User: The target is the 8-oxo-dGTP pyrophosphatase MutT, a NUDIX enzyme from Crossiella: MGDTPPRIRLSARLLVLDEQDRILLFHNRYGRTNERTCWSTPGGGVNDGEPLAEAAARELREETGLRVTAAEVGPVVATTSGRWTYSRTPTLATEYYFHLRVPAFTVDTTAQEAGELSHLLGHRWWPVAELGSIPAQVLPIGLAELLRALENGPPVEPITLTWFG

The starting design is an 84-residue minibinder: RYVGSDDPEDVAIARALIDAYENGENPVTIDGYVFDLINSFTDPDTGRRYYSVLVYPEDAPERAVPGLFDDALFAARRLLAALR

Backbone model:
Amino acid sequence: MGDTPPRIRLSARLLVLDEQDRILLFHNRYGRTNERTCWSTPGGGVNDGEPLAEAAARELREETGLRVTAAEVGPVVATTSGRWTYSRTPTLATEYYFHLRVPAFTVDTTAQEAGELSHLLGHRWWPVAELGSIPAQVLPIGLAELLRALENGPPVEPITLTWFG
Amino acid sequence: RYVGSDDPEDVAIARALIDAYENGENPVTIDGYVFDLINSFTDPDTGRRYYSVLVYPEDAPERAVPGLFDDALFAARRLLAALR
């Protein structure tokens, strides 16, 4: 059996909806040769010792320019875990999802790191009703079903999502 | 972060948290801090089972920090230090 702990990546991600029931997704290239694309939620890695809600707020500001407090981010509503290769390193990952509604805003990507921008193809506010018709991979898996489950507020326990990899 | 430890006290805590989680008795409060196991998964390459935990002061859940540990190892003191 393996004897060295694997590399670990813990990430905070956000289901950001506006008042018109649209969700903000980013379009990115990924894969070993950047040959694949997906639409995924804003978010990123949690720093050592950083509370999850603070990490979510920080990532949202860094990726979109929107400023919210950790309190406004709310509780974790979903998680997913799995193994994947990140920056050429095999990694065990856990992603923690937050859910919030905000007035629609203009996304400002100027605070994103150059490496992230090199994979960024764009962003869009997608009507939730149209998620099933997106002609590309959408992450997290089961996003439309997740959003429907959240219509009546946060669940008693976070929902476990299927790992994409 | 991975928060494994082979300290017997930490192992006993990890075992208690896993037992509570498997029996639907999660979360567990120890000394004013809530330890909430919210997910588990098996690493397909090694077969080891991992548990995702949130740790926070009972009166300040918004300060929850995340951790990940395997079924034999947990370092409660490392997570508590991050909260202090």
């Amino acid at each position: 059996m393996g004897d060295t702990p694997p590399r670990i990546r813990l990430s905070a991600r956000l289901l950001v909806l506006d008042e018109q029931d649209r969700i903000l997704l980013f379009h990115n290239r990924y894969g070993r040769t950047n040959e694949r694309t997906c639409w995924s939620t804003p978010g990123g890695g949690v720093n050592d010792g950083e509370p999850l809600a603070e990490a979510a707020a920080r990532e949202l500001r860094e990726e979109t320019g929107l400023r919210v407090t950790a309190a406004e981010v709310g509780p974790v509503v979903a998680t997913t875990s799995g193994r994947w290769t990140y920056s050429r390193t095999p990694t065990l990952a856990t992603e923690y999802y937050f859910h919030l509604r905000v007035p629609a805003f203009t996304v400002d990507t100027t605070a994103q790191e150059a490496g992230e921008l090199s994979h960024l193809l764009g962003h869009r506010w997608w009507p939730v009703a149209e998620l099933g018709s997106i002609p590309a991979q959408v992450l997290p898996i089961g996003l439309a079903e997740l959003l429907r489950a959240l219509e009546n507020g946060p669940p008693v326990e976070p929902i476990t999502l299927t790992w994409f990899g | 972060r991975y928060v494994g430890s082979d300290d017997p006290e930490d192992v006993a805590i990890a075992r208690a948290l896993i037992d509570a989680y498997e029996n639907g008795e999660n979360p567990v409060t120890i000394d004013g801090y809530v330890f909430d196991l919210i997910n588990s998964f098996t690493d397909p390459d090694t077969g080891r089972r991992y548990y995702s935990v949130l740790v926070y002061p009972e009166d300040a859940p918004e300060r929850a920090v995340p951790g990940l540990f395997d079924d034999a190892l947990f370092a409660a003191r490392r997570l508590l230090a991050a909260l202090r």

Where do they meet?

Reply: The binder's strands lie against the target's sheet and nearby loops. They cover nonpolar target residues, including Ile8, Leu10 and Leu92, along with the target's Tyr96, Thr79, Ser81 and Arg83. All structures and binding effects here are computed, not measured.

User: In the binder, what happens with Arg1→Asn, Asp43→Tyr, Ser52→Ile and Gly67→Met?

Reply: Arg1 and Asp43 form salt bridges with target Asp48 and Arg83, Ser52 hydrogen-bonds to target Tyr96, and Gly67 grazes target Leu10 and Tyr96. The variant is predicted to bind much more weakly, with no reliable placement. Removing two charge pairs and a hydrogen bond may be too costly.

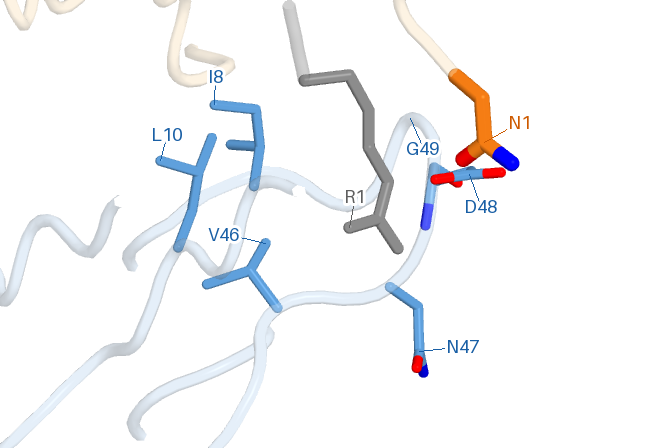
Arg1→Asn is overlaid on the earlier pose near target Val46 and Asp48, with the old side chain gray, the new one orange and target residues blue. Throughout, dashed lines are the polar contacts of just the one model drawn; some don't hold up in repeat predictions, and the text doesn't count them.

User: What about Arg1→Leu, Ile38→Ser, Leu54→Arg and Gly67→Pro?

Reply: Besides the Arg1 and Gly67 contacts, Ile38 rests on target Thr79, Tyr96 and Pro158, and Leu54 on target Leu52 and Tyr96. These changes are predicted to weaken binding greatly. No dependable pose emerges, perhaps because nonpolar packing is lost and proline disturbs a strand.

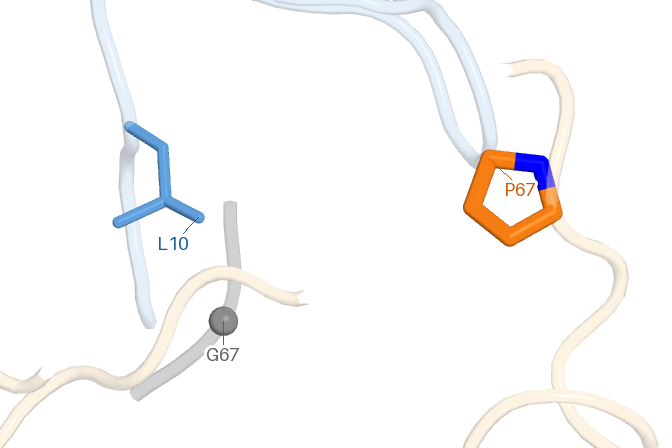
Gly67→Pro is overlaid on the earlier pose beside target Leu10.

User: And Thr46→Ser with Leu68→Asp?

Reply: Thr46 skims target Met1 and Arg83, while Leu68 sits against target Ile8. This pair is predicted to weaken binding. Ser46 has no lasting contact. Asp68 still meets Ile8 and hydrogen-bonds to target Thr94, but binder Ser52 loses its bond to target Tyr96. A charge probably suits this nonpolar patch poorly.

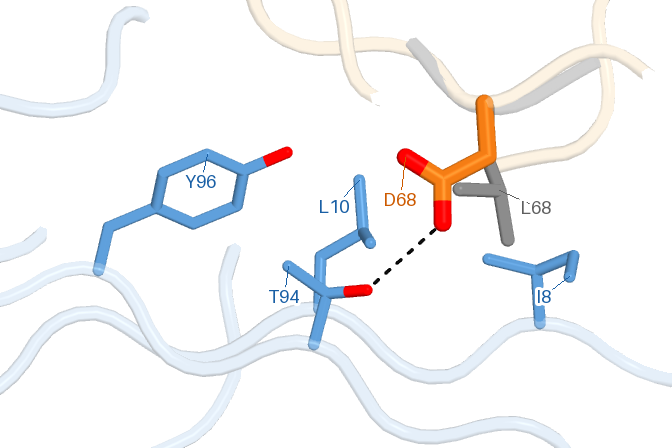
Leu68→Asp is shown with target Ile8, Leu10, Thr94 and Tyr96.

User: How do Tyr2→Glu, Ile38→Leu, Leu73→Phe and Ala82→Ser fare?

Reply: Tyr2 lies on target Pro5 and Ile8, and Ile38 on target Thr79, Tyr96 and Pro158. Ala82 grazes target Gly49, and Leu73 has no steady partner. The variant is predicted to bind more tightly and becomes the current lead, carrying all four changes forward.

Leu38 keeps target Thr79 and Tyr96, Ser82 settles against target Gly49, Glu2 only brushes target Ile8, and Phe73 stays clear. Binder Asn39 switches its hydrogen bond from target Ser81 to Thr160. These contacts do not clearly explain the gain.

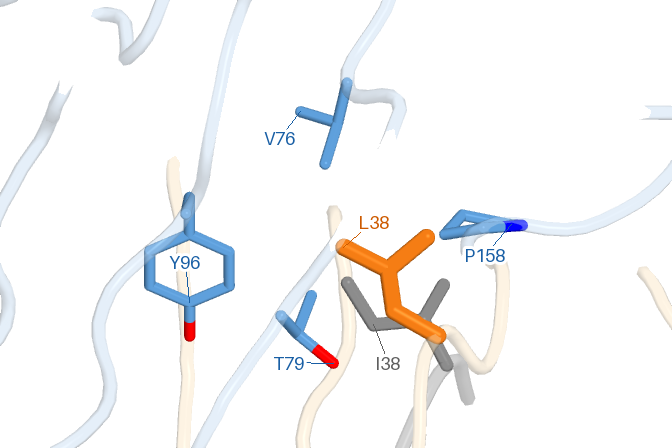
Ile38→Leu is shown with target Val76, Thr79, Tyr96 and Pro158.

User: What follows from Glu2→Gln, Leu54→Glu, Arg63→Tyr and Pro66→Thr?

Reply: Pro66 nestles among target Leu10, Val46, Leu52 and Tyr96. Lighter contacts join Glu2 to target Ile8, Leu54 to target Leu52 and Val76, and Arg63 to target Pro51. The variant is predicted to bind far more weakly than the current lead. Its placement is uncertain, plausibly because polar groups now face a hydrophobic pocket.

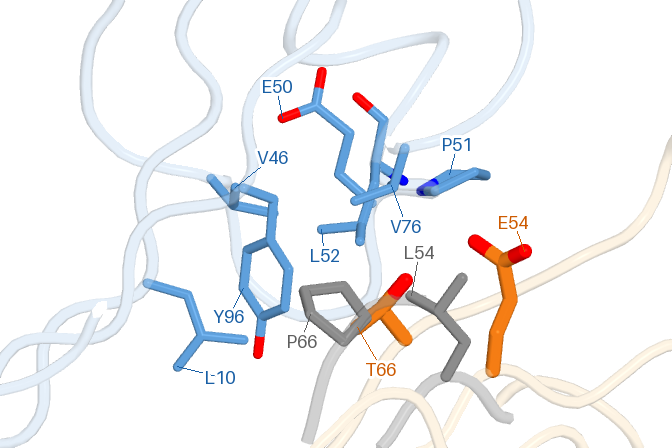
Pro66→Thr and Leu54→Glu are shown with target Leu10, Val46, Leu52 and Tyr96.

User: And Asp45→Glu, Pro66→Glu, Leu68→Phe and Ala75→Pro?

Reply: Asp45 pairs with target Arg83, Pro66 fills that pocket, and Leu68 contacts target Ile8, which Ala75 just reaches. Together the changes are predicted to weaken binding sharply, leaving no trustworthy pose. Burying a charge and putting proline in a helix could both contribute.

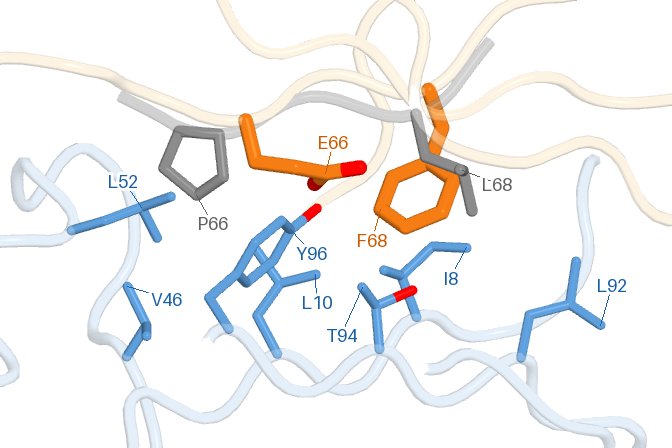
Pro66→Glu and Leu68→Phe are shown with target Ile8, Leu10, Leu52 and Tyr96.

User: What do Ala64→Met and Arg78→Ser do?

Reply: Ala64 makes a backbone-to-backbone hydrogen bond with target Leu52, and Arg78 has no regular contact. Predicted binding is about the same, so the current lead stays. Ser78 remains unengaged, and some contacts elsewhere rearrange. Met64 keeps the bond, which needs no particular side chain and may explain the tolerance.

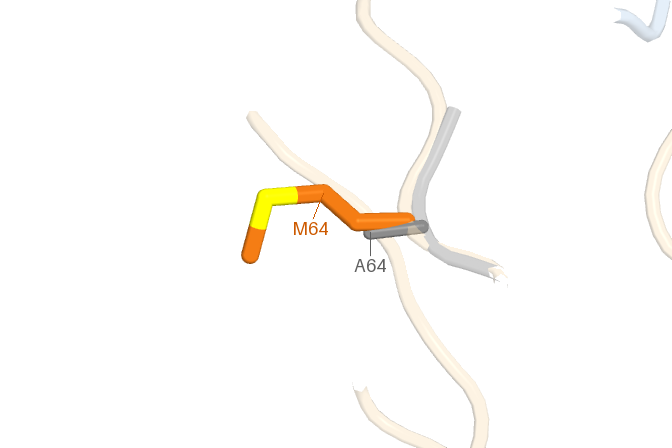
Ala64→Met is shown with no target residue near enough to draw.

User: How about Ser52→Phe, Val53→Phe, Arg63→Val and Pro66→Met?

Reply: Ser52 bonds to target Tyr96, which Val53 brushes. Arg63 grazes target Pro51, and Pro66 occupies the pocket. This variant is predicted to bind more weakly. Phe52 meets target Leu10, Leu92 and Thr94, Met66 loses target Val46, Phe53 disengages, and Val63 keeps its light contact. The binder shifts, possibly to accommodate the bulk.

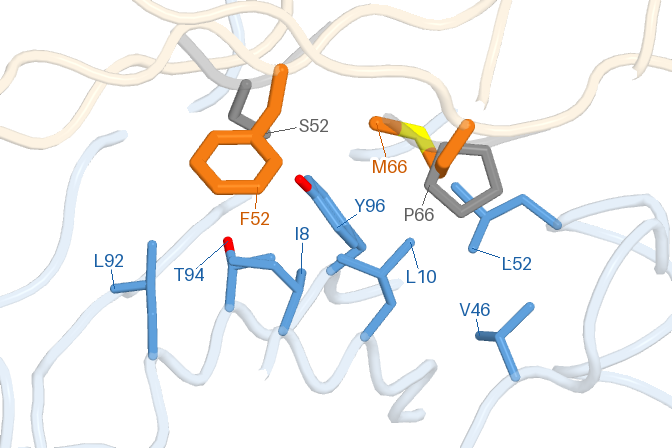
Pro66→Met and Ser52→Phe are shown with target Leu10, Leu52, Leu92 and Tyr96.

User: And Val3→Ala with Leu38→Phe?

Reply: Val3 skims target Pro5, Pro6 and Ile8, and Leu38 rests on target Thr79 and Tyr96. The pair is predicted to weaken binding greatly. Ala3 loses touch, and Phe38 meets target Thr79 and Pro158 but leaves Tyr96, whose bond to binder Ser52 also disappears. The ring may fit poorly beside that tyrosine.

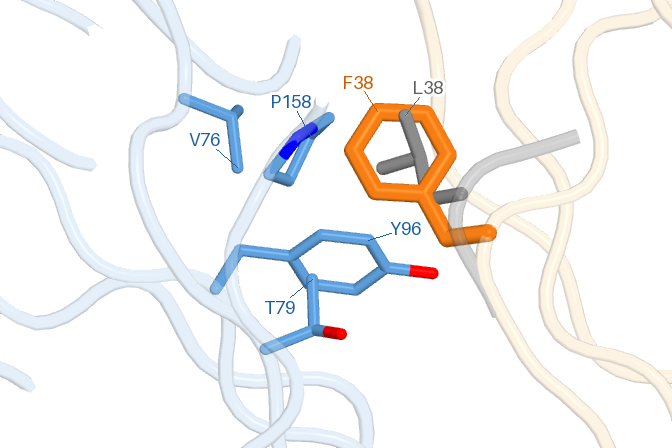
Leu38→Phe is shown with target Thr79, Tyr96 and Pro158.

User: What about Leu38→Lys and Asp43→Lys?

Reply: Leu38 covers target Thr79 and Tyr96, while Asp43 pairs with target Arg83. With both lysines, the design is predicted to bind much more weakly and has no convincing pose. Likely causes are charge at a packing position and repulsion from the arginine.

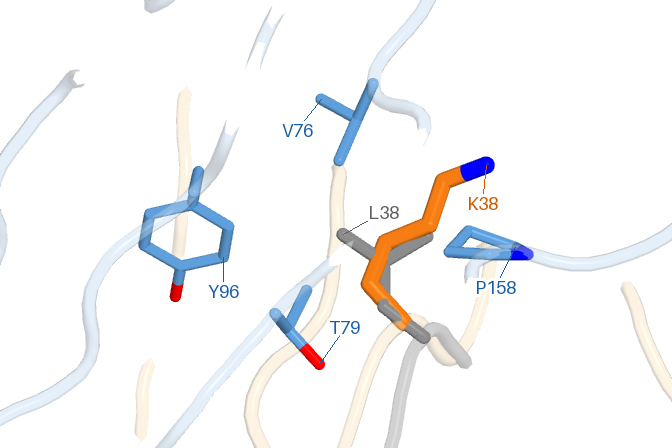
Leu38→Lys is overlaid on the earlier pose near target Thr79 and Tyr96.

User: And Thr46→Glu with Pro66→Trp?

Reply: Thr46 lightly touches target Arg83, and Pro66 sits in the pocket. This variant is predicted to bind far more weakly and cannot be placed reliably. Tryptophan may be too large, though its effect is not isolated.

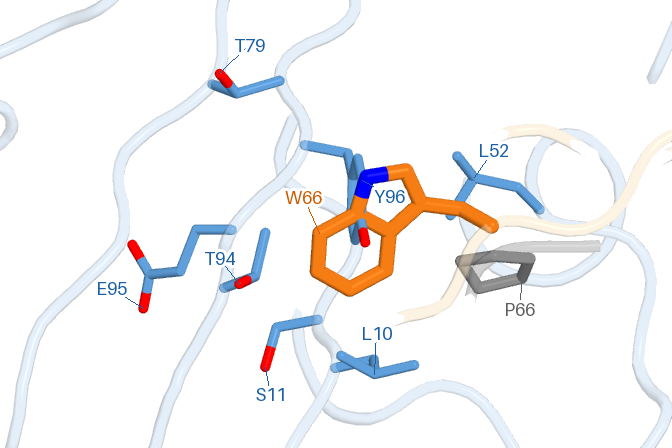
Pro66→Trp is overlaid on the earlier pose near target Leu10, Leu52 and Tyr96.

User: What comes of Val53→Ile, Leu54→Ala, Pro66→Gln and Arg78→Tyr?

Reply: Around Pro66's pocket, Val53 brushes target Tyr96 and Leu54 brushes target Leu52 and Val76. Arg78 has no steady partner. The set is predicted to weaken binding severely, and the pose is unresolved. A polar glutamine and a smaller neighbour probably cover the pocket poorly.

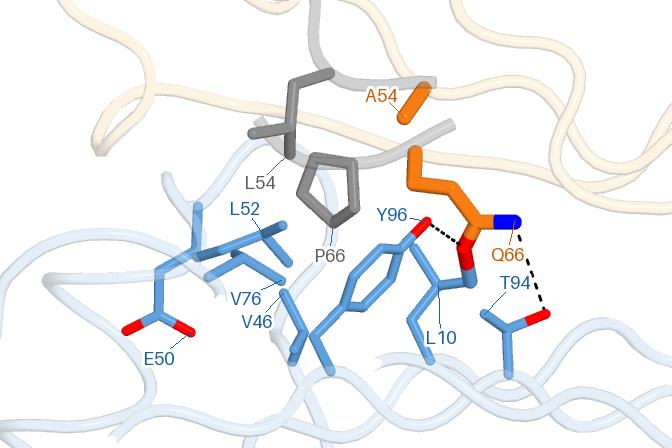
Pro66→Gln and Leu54→Ala are shown with target Leu10, Leu52, Val76 and Tyr96.

User: How about Thr46→Asp and Ser52→Asn?

Reply: Thr46 grazes target Arg83, and Ser52 hydrogen-bonds to target Tyr96. The pair is predicted to strengthen binding, and both changes enter the current lead.

Asp46 forms a salt bridge with target Arg83. Asn52 lies against target Tyr96 and hydrogen-bonds to both it and target Thr79. Binder Arg63 also gains packing with target Pro51 and a salt bridge with target Glu54. Complementary charge and a longer polar side chain may both help, but their shares cannot be separated.

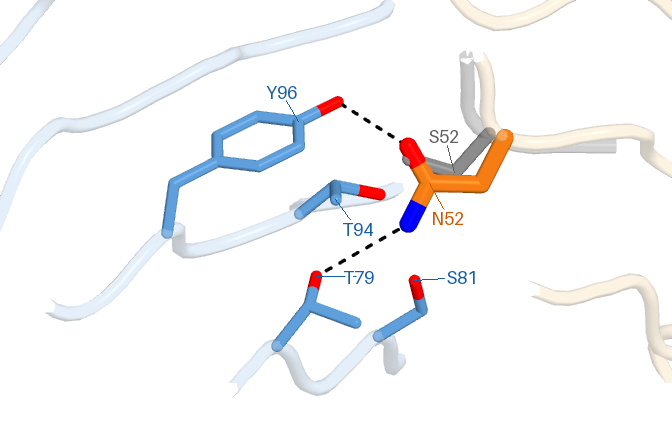
Ser52→Asn is shown with target Thr79, Ser81, Thr94 and Tyr96.

User: What do Arg1→Phe and Phe74→Trp do?

Reply: In the current lead, Arg1 has no stable contact and Phe74 rests on target Pro5. The variant is predicted to bind more weakly. Neither new ring holds a contact, and binder Arg63 loses target Pro51 and Glu54, which may account for the decline.

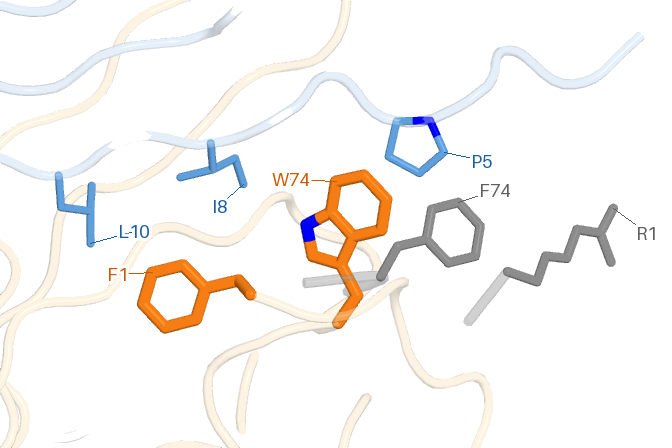
Phe74→Trp and Arg1→Phe are shown near target Pro5 and Ile8, with the old binder overlaid on the new pose.

User: And Asp45→Asn, Leu54→Asn, Phe74→Leu and Ser82→Ala?

Reply: Asp45 lies against target Arg83 and Phe74 against target Pro5. Leu54 skims target Leu52 and Val76, and Ser82 skims target Gly49. These changes are predicted to weaken binding greatly. Of the four, only Ala82 loses its contact, but binder Asn52 loses its bond to target Thr79, and binder Arg63 loses both partners. Less negative charge near target Arg83 might also matter, though the contacts explain the large drop only partly.

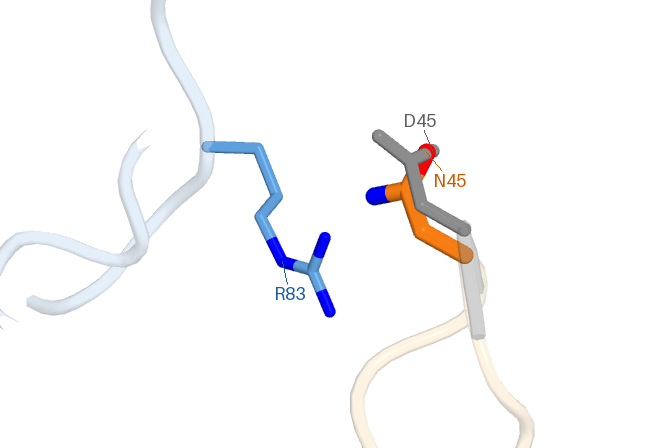
Asp45→Asn is shown beside target Arg83.

User: What about Leu38→Ala and Pro66→Val?

Reply: Leu38 now rests on target Tyr96 and Pro158, and Pro66 still fills the pocket. The variant is predicted to bind much more weakly, without a dependable pose. Both replacements are nonpolar, which suggests that size and shape matter too.

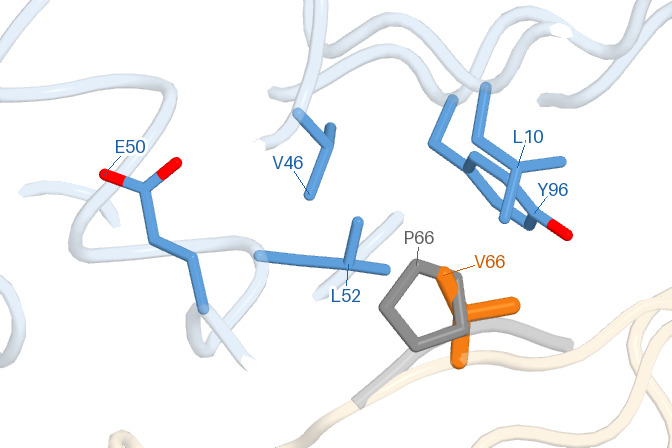
Pro66→Val is shown with target Leu10, Val46, Leu52 and Tyr96.

User: Which design is best overall?

Reply: The one carrying Tyr2→Glu, Ile38→Leu, Thr46→Asp, Ser52→Asn, Leu73→Phe and Ala82→Ser. It is predicted to bind far more tightly than the start, with a confidently modelled interface. Its sequence is: REVGSDDPEDVAIARALIDAYENGENPVTIDGYVFDLLNSFTDPDDGRRYYNVLVYPEDAPERAVPGLFDDAFFAARRLLASLR

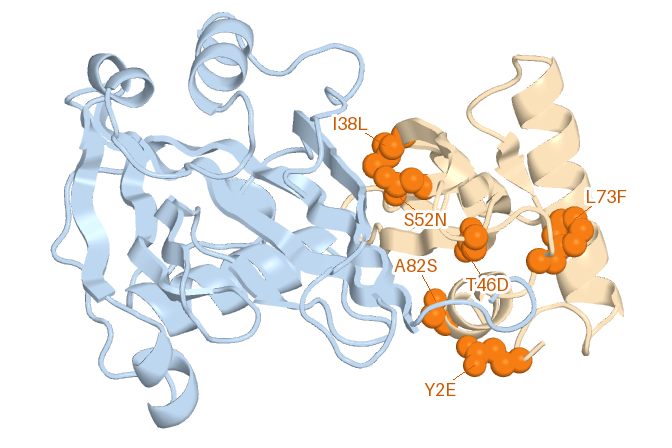
The final complex shows the target in pale blue and the binder in pale orange, with side chains that differ from the start as orange spheres.

User: What does this target want from a binder?

Reply: The predictions favor well-fitted nonpolar side chains around target Tyr96: binder Pro66 in the pocket it forms with target Leu10, Val46 and Leu52, and binder Leu38 toward target Pro158. Every variant replacing that proline or leucine is predicted to bind more weakly, although each includes other changes. Binder Phe41, Tyr50, Leu68 and Phe74 extend the packing across target Leu92, Ile8, Pro6 and Pro5.

They also favor matched polar groups: binder Asn52 bridging target Thr79 and Tyr96, aspartates at binder positions 43, 45 and 46 around target Arg83, and binder Arg63 beside target Glu54. Binder position 64 bonds through its backbone and accepts alanine or methionine.

With the caution that the changes come in groups, the predictions argue against charge at binder positions 38, 66 or 68, polar residues at 54, large rings at 38, 52 or 66, and positive charge facing target Arg83.